Interviewer: How does a nanobody grip a surface where acidic side chains sit among tryptophans and other greasy residues? That is the problem posed by this site on Gll1082, a Gloeobacter protein.

The target, possibly a single domain, is: MRAKKPEMAKAGASGVRGGAGEHDRYFVAVLPPGVIAQEVERIQQIFADHFASCGALRSPPHITLQPPFEWPAAEREWLEDCLLNFADKQPRFVVALSGFAAFPPRVIYIDVVANAALEALQISLAERFERVLGVVERSRSRRYVPHMTVAFRDLTQENFARAWPQFKDRPLSMEFAVHRLTLLMHGGGRWQVCKEFALQP

The starting nanobody is: QVQLVESGGGLVQAGGSLRLSCAASGSTFSIFRVGWYRQAPGKERELVAAIVIEYGITYYADSVKGRFTISRDNAKNTVYLQMNSLKPEDTAVYYCAARDVVTKKSYWGQGTQVTVSS

Folding the sequences together gives this model.
């Protein structure tokens, strides 16, 4: 699920580094460690190769905490400072991944086992973003469903119908410790890690 | 709809202090934050400090941490920037800007010159 793009006012200063007229796009997530990331990338590649769904490959494997938002380039330091101070007070926890689920008819994802710590983190981050940065998620009334996407948006209904029976009962069981939050920035048609913030040891 | 007026700039020797004021008038009830920006000749405008009006939460650029303090007086609709231990590299035109949470617009003052002599 992706957040609605916030409406941005222009400041009017041309040529100013990070002025109000220039905005970057970000989201905040939890990323699995390299071994798990490689396995998820392998699964995402199956959807690209056999079901014409490449969209999940435009980002590293992740569980979204804060959906995409725009932020002034001149104020990146403020965004990073907010995340640093937030993460420093949040405990580390373990996430378990179990099997596959879907948001029919276009999204297939690896399911995240119910996790009170992850849900609390998501709620606290949203509150912090609203209070400190003025970033408000318009879809906050929707239930948070943590997930690790393997196919979305460019998956056709026909290819969903071909793929989903192959995945719905496929076993998958992995877990990892979450030690950091990751800020991702959009550039060149892809999401890339911009900065990571350590959680409290 | 919101008018911002900066004051308090001037000429000061290195190591000195100045206090800038940003007085807001008009429809200010939905102003979320006020920031101070500066622009030196030939350089891009940069955010120096900001304050979230309702909660008093502050932000400072690394270049001014420990030297500058932003504060507010809600009764006067005024935000202050106390600038201590000034350096020649702090020389710039200083602008305040207010961001409205309802309209998502930013309002800018006309700026005040700060000159720090060595």
């Amino acid at each position: 699920m992706r957040a609605k793009k916030p409406e941005m006012a222009k400041a009017g200063a041309s040529g100013v580094r990070g002025g109000a007229g220039e905005h970057d796009r970000y989201f905040v997530a939890v990323l699995p460690p390299g071994v798990i990331a490689q396995e998820v990338e392998r699964i995402q590649q199956i959807f690209a190769d056999h079901f014409a769904s490449c969209g999940a490959l435009r980002s590293p494997p992740h569980i979204t905490l804060q959906p995409p938002f725009e932020w002034p380039a001149a104020e990146r330091e403020w965004l990073e400072d907010c995340l640093l101070n937030f993460a420093d007070k949040q405990p580390r926890f373990v996430v378990a991944l179990s099997g596959f689920a879907a948001f029919p008819p276009r999204v297939i994802y690896i399911d995240v086992v119910a996790n009170a710590a992850l849900e609390a983190l998501q709620i606290s981050l949203a509150e912090r973003f609203e209070r400190v940065l003025g970033v408000v998620e318009r879809s906050r009334s929707r239930r948070y469903v943590p997930h690790m996407t393997v196919a979305f948006r460019d998956l056709t209904q026909e290819n969903f119908a071909r793929a989903w029976p192959q995945f719905k009962d496929r076993p998958l069981s992995m877990e990892f410790a979450v030690h950091r939050l990751t800020l991702l920035m959009h550039g060149g048609g892809r999401w890339q890690v911009c900065k990571e913030f350590a959680l409290q040891p | 709809q919101v008018q911002l007026v900066e004051s308090g700039g001037g000429l000061v020797q290195a190591g000195g202090s100045l206090r800038l004021s940003c007085a807001a008038s008009g429809s200010t009830f939905s102003i979320f934050r006020v920031g101070w920006y500066r622009q030196a000749p030939g350089k891009e405008r940069e955010l120096v400090a900001a304050i979230v009006i309702e909660y008093g939460i502050t932000y400072y650029a690394d270049s001014v941490k420990g030297r500058f303090t932003i504060s507010r007086d809600n009764a006067k609709n005024t935000v202050y920037l106390q600038m201590n231990s000034l350096k020649p590299e702090d020389t710039a035109v200083y602008y305040c800007a207010a961001r409205d949470v309802v309209t998502k617009k930013s309002y800018w003052g006309q700026g005040t010159q700060v000159t720090v002599s060595s």

Designer: Numbering is sequential along each chain, without an antibody scheme. All structures and outcomes here are computed, and real binding may differ. The site centres on the target's helical Trp78, with Glu75, Glu77 and Asp81 nearby, and on its stretch from Glu130 to Gly134. Every mutation is in the binder, and each variant builds on the incumbent, the best design so far.

Interviewer: Is Phe32Leu/Tyr55Ile/Tyr59Thr predicted to be beneficial, detrimental or neutral?

Designer: Strongly detrimental, with no reliable pose. Phe32 in CDR1 lies against the target's Leu133 and Gly134. In CDR2, Tyr55 rests on its Arg131, while Tyr59 hydrogen-bonds to Glu77 and covers Trp78 and Asp81. Smaller side chains probably leave gaps.

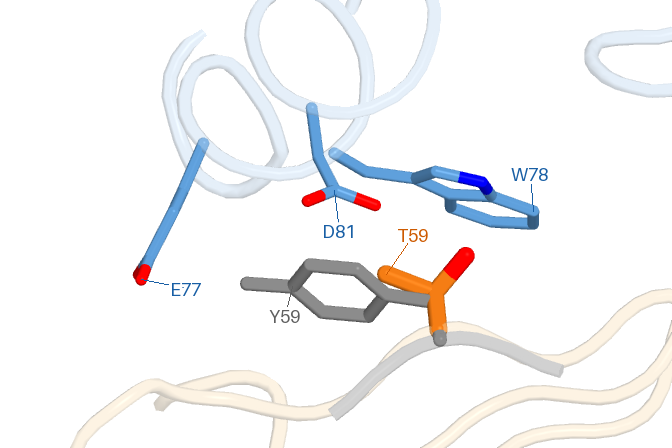
Tyr59Thr near Glu77, Trp78 and Asp81, with the old side chain gray, the new one orange and target residues blue. In every panel, a dashed line is a polar contact in that particular model; only those that persist from model to model count as bonds in the text.

Interviewer: Which is predicted to bind more tightly, Arg33Thr/Ala50Leu/Lys104Arg or the incumbent?

Designer: The incumbent, by far. Arg33 in CDR1 forms a salt bridge with the target's Glu75 and, like Ala50 in CDR2, touches Trp78. Lys104 in CDR3 only grazes Gly134. Lost charge pairing or crowding could explain why the variant finds no convincing pose.

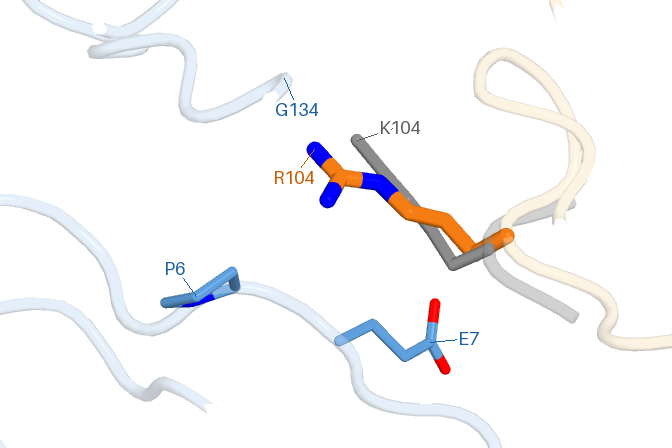
Lys104Arg near the target's Pro6, Glu7 and Gly134.

Interviewer: Would Phe32Asn be a gain or a loss?

Designer: A predicted loss. Asparagine trades ring packing for a hydrogen bond to the target's Gly134 backbone. The binder shifts, and its Arg33 reaches Trp71 and Leu133, but its Lys65 loses a salt bridge to Asp81 and its Glu54 nears the like-charged Glu130.

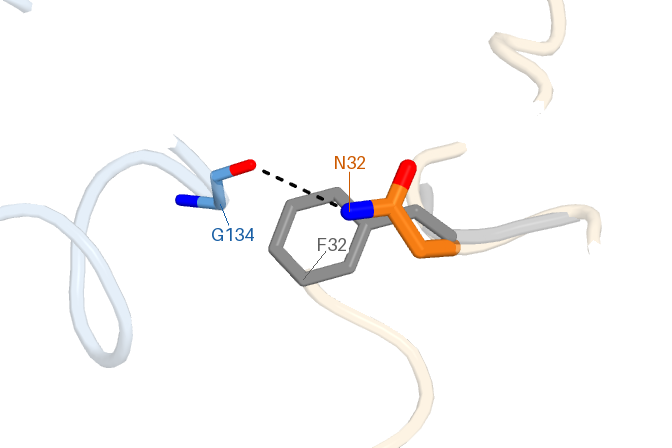
Phe32Asn beside the target's Gly134.

Interviewer: Could Arg33His/Ile57Thr give a tighter hold?

Designer: No, a much looser one is expected, without a dependable pose. Both the bridge to the target's Glu75 and Ile57's CDR2 packing on Arg131 and Val132 are disturbed.

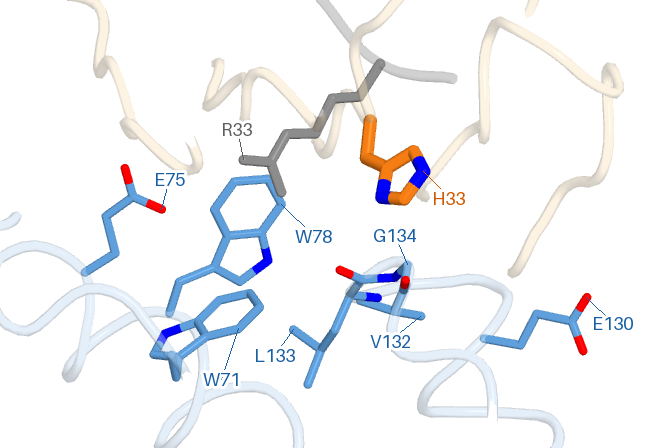
Arg33His near the target's Trp71, Glu75 and Trp78.

Interviewer: Is Arg33His alone going to bind worse?

Designer: Yes, far worse in the prediction, which settles on no pose. Histidine is shorter and mostly neutral, so in this setting it probably cannot replace arginine's pairing with the target's Glu75.

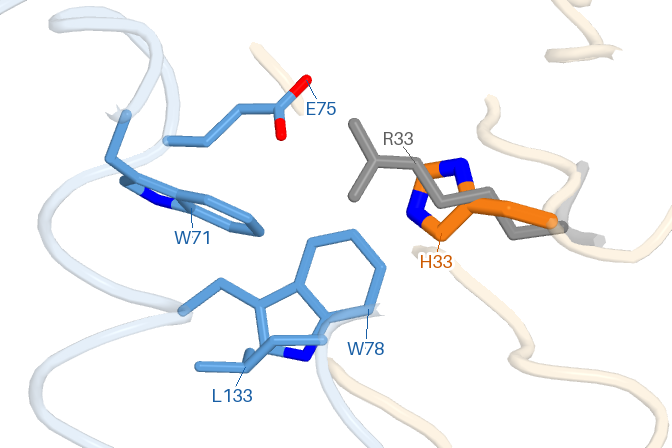
Arg33His on the earlier pose, near the target's Glu75 and Trp78.

Interviewer: Does Arg33Val/Arg99Lys retain less affinity than the incumbent?

Designer: Yes, much less is predicted, and placement is uncertain. Valine cannot pair with the target's Glu75. Arg99, in CDR3, has no stable contact to lose, though its part isn't isolated.

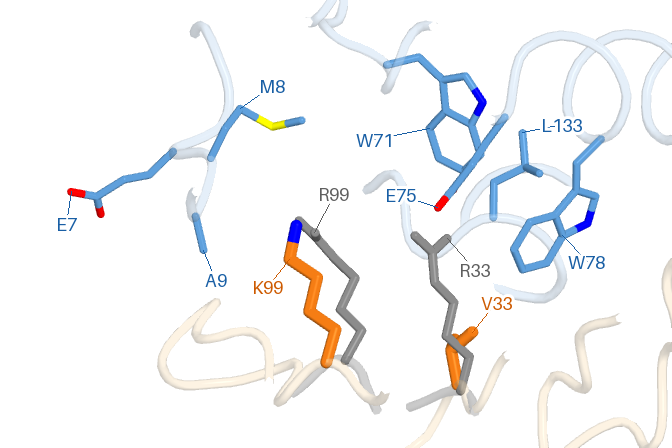
Arg33Val/Arg99Lys with the target's Glu7, Glu75 and Trp78.

Interviewer: How would you label Lys104Glu?

Designer: Neutral, as modelled. The faint touch on the target's Gly134 disappears, and the binder's Phe32 shifts to meet Arg131. Tolerating a charge reversal suggests this lysine contributes little.

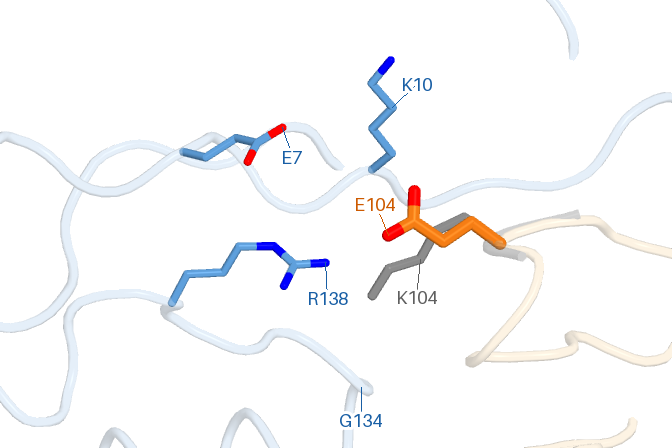
Lys104Glu near the target's Lys10, Gly134 and Arg138.

Interviewer: Which holds more tightly, Phe32Asn/Tyr59Val or the incumbent?

Designer: The incumbent, by a wide predicted margin. Asn32 alone still gives a pose and this pair doesn't, suggesting that valine is too short to cover the target's Glu77 and Trp78.

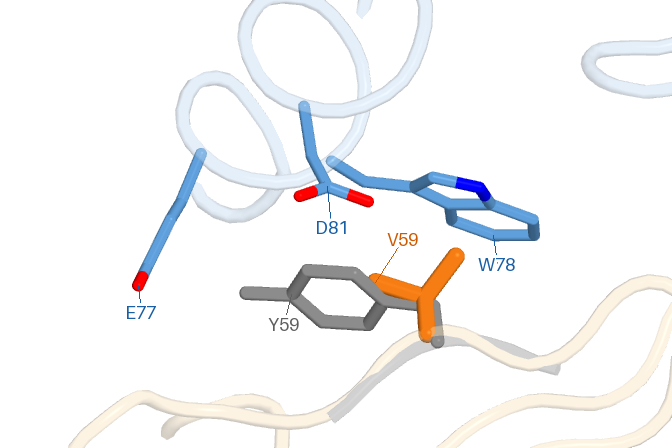
Tyr59Val beside the target's Glu77, Trp78 and Asp81.

Interviewer: Is Tyr55Phe/Tyr59Ser/Lys105Arg a gain or a loss?

Designer: A large predicted loss, with no credible pose. Position 55 keeps a ring for the target's Arg131, and Lys105 in CDR3 has no lasting contact. Suspicion therefore falls on serine, which removes a ring from Trp78.

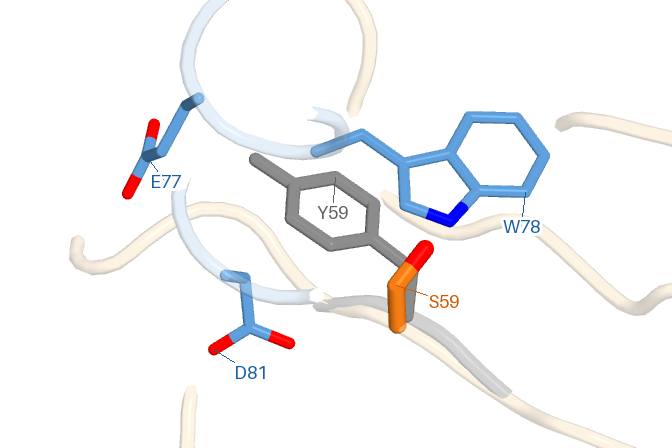
Tyr59Ser beside the target's Glu77, Trp78 and Asp81.

Interviewer: Could Phe32Tyr/Val52Tyr tighten the hold?

Designer: No, the modelled hold is far looser and the pose unresolved. Position 32 adds only a hydroxyl, but Val52 in CDR2 already brushes the target's Trp78, Arg131 and Val132, so a ring may not fit there.

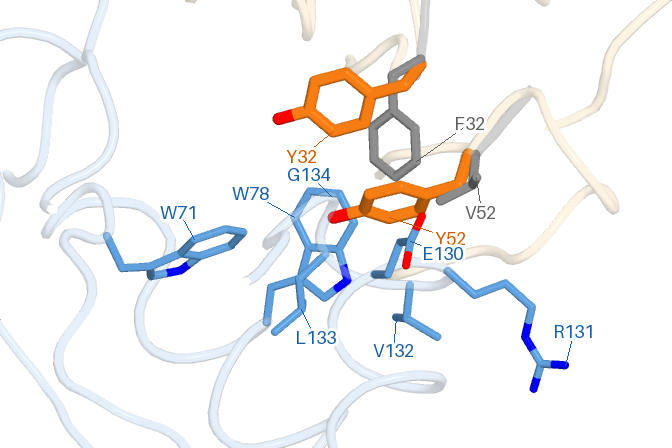
Phe32Tyr/Val52Tyr among the target's Trp78, Arg131, Val132 and Leu133.

Interviewer: Will Arg33Glu/Tyr55Phe bind worse?

Designer: Yes, far worse by prediction, with no trustworthy pose. Glutamate likely repels the target's Glu75, which arginine attracts. The cost of removing Tyr55's hydroxyl remains unknown.

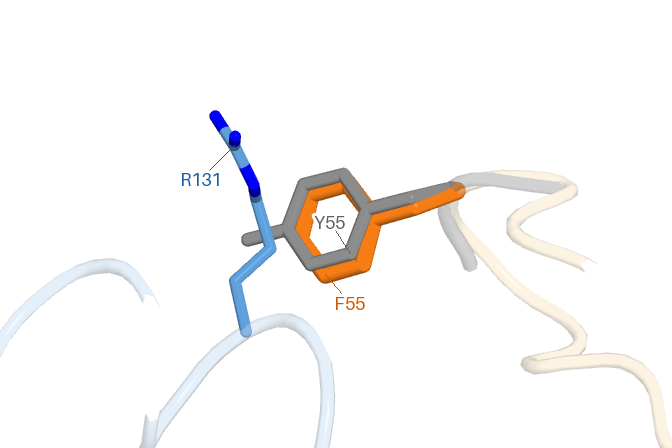
Tyr55Phe beside the target's Arg131.

Interviewer: Does Val52Tyr alone retain less affinity?

Designer: Yes, much less is expected. It is enough to leave the pose undefined, supporting the idea that space between the target's Trp78 and Val132 is tight.

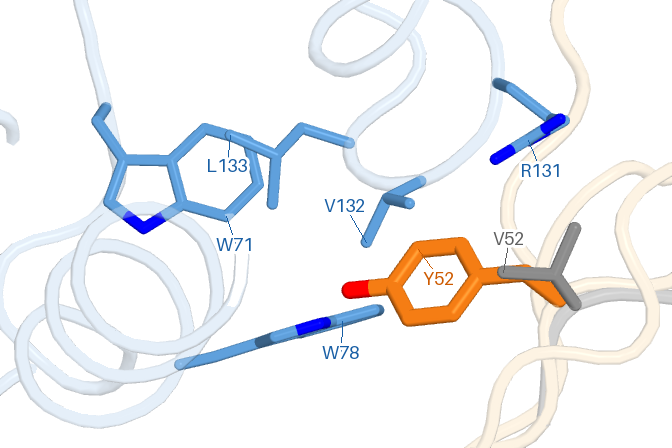
Val52Tyr among the target's Trp78, Arg131 and Val132.

Interviewer: Is Arg33Phe beneficial, detrimental or neutral?

Designer: Predicted neutral, so the incumbent stays. The ring keeps contact with the target's Trp78. As the binder shifts, its Arg99 takes over the Glu75 salt bridge and its Lys104 hydrogen-bonds to the Gly134 backbone. Glu75 apparently accepts a substitute partner.

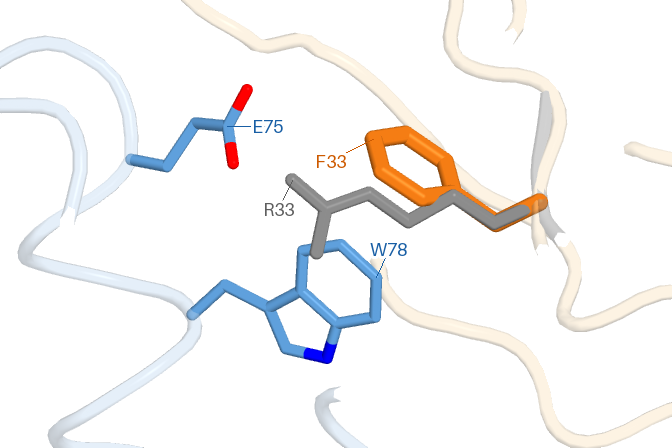
Arg33Phe beside the target's Glu75 and Trp78.

Interviewer: Which binds more tightly, Phe32Asn/Ile57Thr/Arg99His or the incumbent?

Designer: The variant is predicted to, and becomes the incumbent. Asn32 and Thr57 hydrogen-bond to the target's backbone at Gly134 and Arg131 respectively, and Thr57 still packs on Val132. His99 makes no consistent contact. The binder's Val52 settles against Leu133 and Gly134, although contacts with Asp81 are lost. Small polar groups seem to suit this backbone, but Asn32 alone is unfavorable, so the credit belongs to the combination.

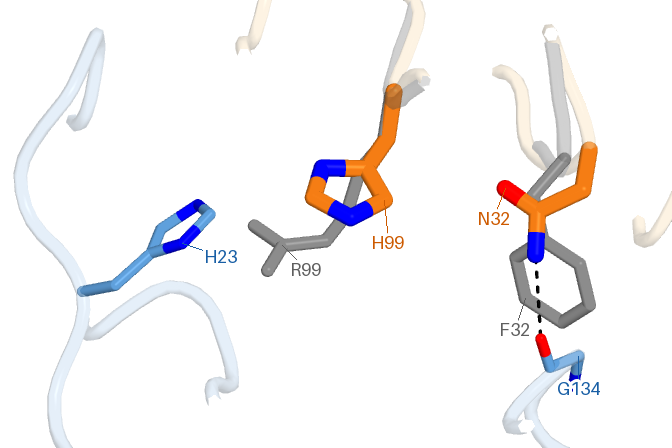
Phe32Asn/Arg99His with the target's His23 and Gly134.

Interviewer: Would Tyr59Trp/Lys104Asn be a gain or a loss?

Designer: A predicted gain, and both mutations carry forward. Tyr59 in the shifted pose packs only on the target's Trp78. Tryptophan spans Glu77 and Trp78 and hydrogen-bonds to Asp81, while Asn104 just skims Glu70. The broad indole and its NH look the likelier cause, though neither mutation is isolated.

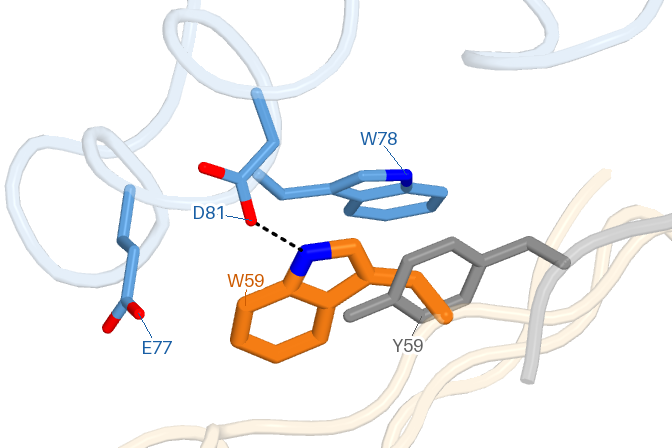
Tyr59Trp against the target's Glu77, Trp78 and Asp81.

Interviewer: Could Arg33Leu/Val52Ile give a tighter hold?

Designer: No, a far looser one is computed, with no settled pose. Leucine offers the target's Glu75 no partner, and the binder's Arg99 is now gone. Isoleucine may also crowd Trp78 and Leu133.

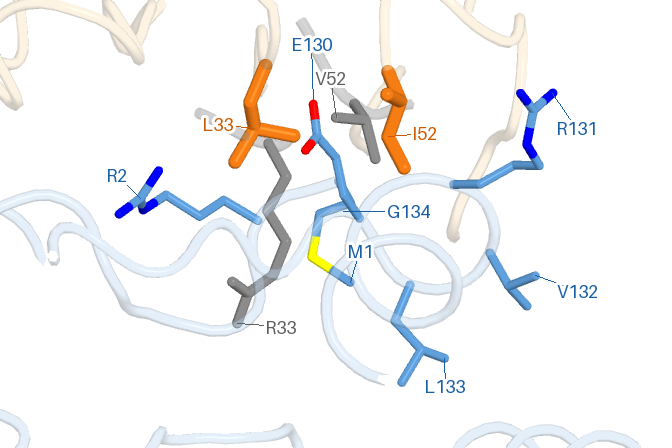
Arg33Leu/Val52Ile near the target's Arg131, Val132, Leu133 and Gly134.

Interviewer: Is Arg33His going to bind worse in this incumbent?

Designer: No, it is predicted to bind better, and it is kept. The salt bridge to the target's Glu75 becomes a hydrogen bond, and the ring packs on Pro72 as well as Trp71 and Trp78. The binder's Asn32 moves its hydrogen bond to the Leu133 backbone, and its Glu54 leaves Glu130. This mutation is very costly in the starting design, so the intervening changes presumably allow a pose where histidine fits.

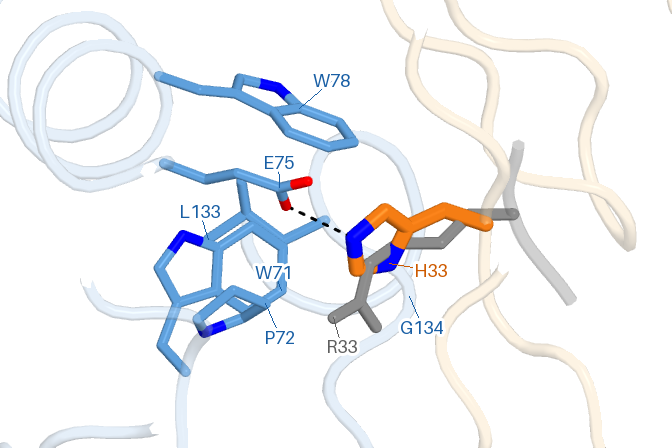
Arg33His among the target's Trp71, Pro72, Glu75 and Trp78.

Interviewer: Does Ala50Glu/Thr57Trp/Ser106Trp retain less affinity?

Designer: Yes, far less is predicted, and no clear pose emerges. Glutamate puts a charge against the target's Trp78, and Trp57 gives up threonine's backbone bond to Arg131. Ser106, in CDR3, only brushes Glu22 and His23. Charge or bulk could be responsible.

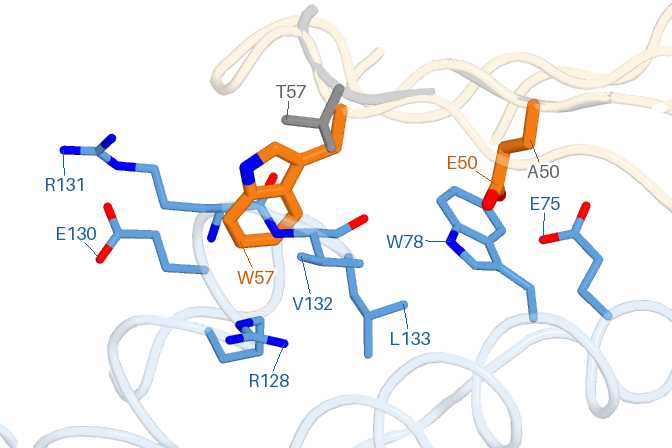
Ala50Glu/Thr57Trp near the target's Glu75, Trp78, Arg131 and Val132.

Interviewer: Which design is best overall?

Designer: Phe32Asn/Arg33His/Ile57Thr/Tyr59Trp/Arg99His/Lys104Asn, with a confidently modelled interface and far better predicted binding than the start.

Its sequence is: QVQLVESGGGLVQAGGSLRLSCAASGSTFSINHVGWYRQAPGKERELVAAIVIEYGTTWYADSVKGRFTISRDNAKNTVYLQMNSLKPEDTAVYYCAAHDVVTNKSYWGQGTQVTVSS

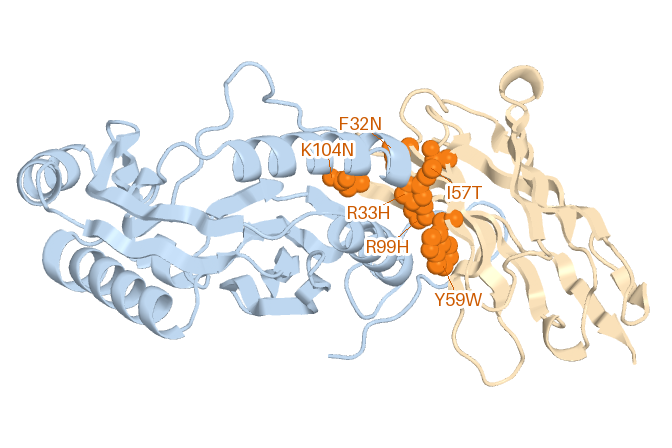
The final complex, with the target pale blue, the binder pale orange and the changed side chains as orange spheres.

Interviewer: What does this target want from a binder?

Designer: The predictions favor surrounding the target's Trp78 with a large aromatic at binder position 59, ideally one that also hydrogen-bonds to Asp81, and compact nonpolar residues at 50 and 52. The target's Glu75 needs polar partners: framework Tyr37 plus arginine or, in the right surroundings, histidine at 33.

Along the target's Glu130 to Gly134, they favor Asn32 and Thr57 together for backbone hydrogen bonds, with Tyr55 lying on Glu130 and Arg131. At the edge, the binder's His99 ends up against Pro72, and its Asn104 bonds to Glu70 and His23.

Avoid shrinking 59, enlarging 50 or 52, or leaving Glu75 facing an acid or short of a partner, though much of that evidence comes from combined mutations. Position 33 also shows that a mutation rejected in one background can be favored in another.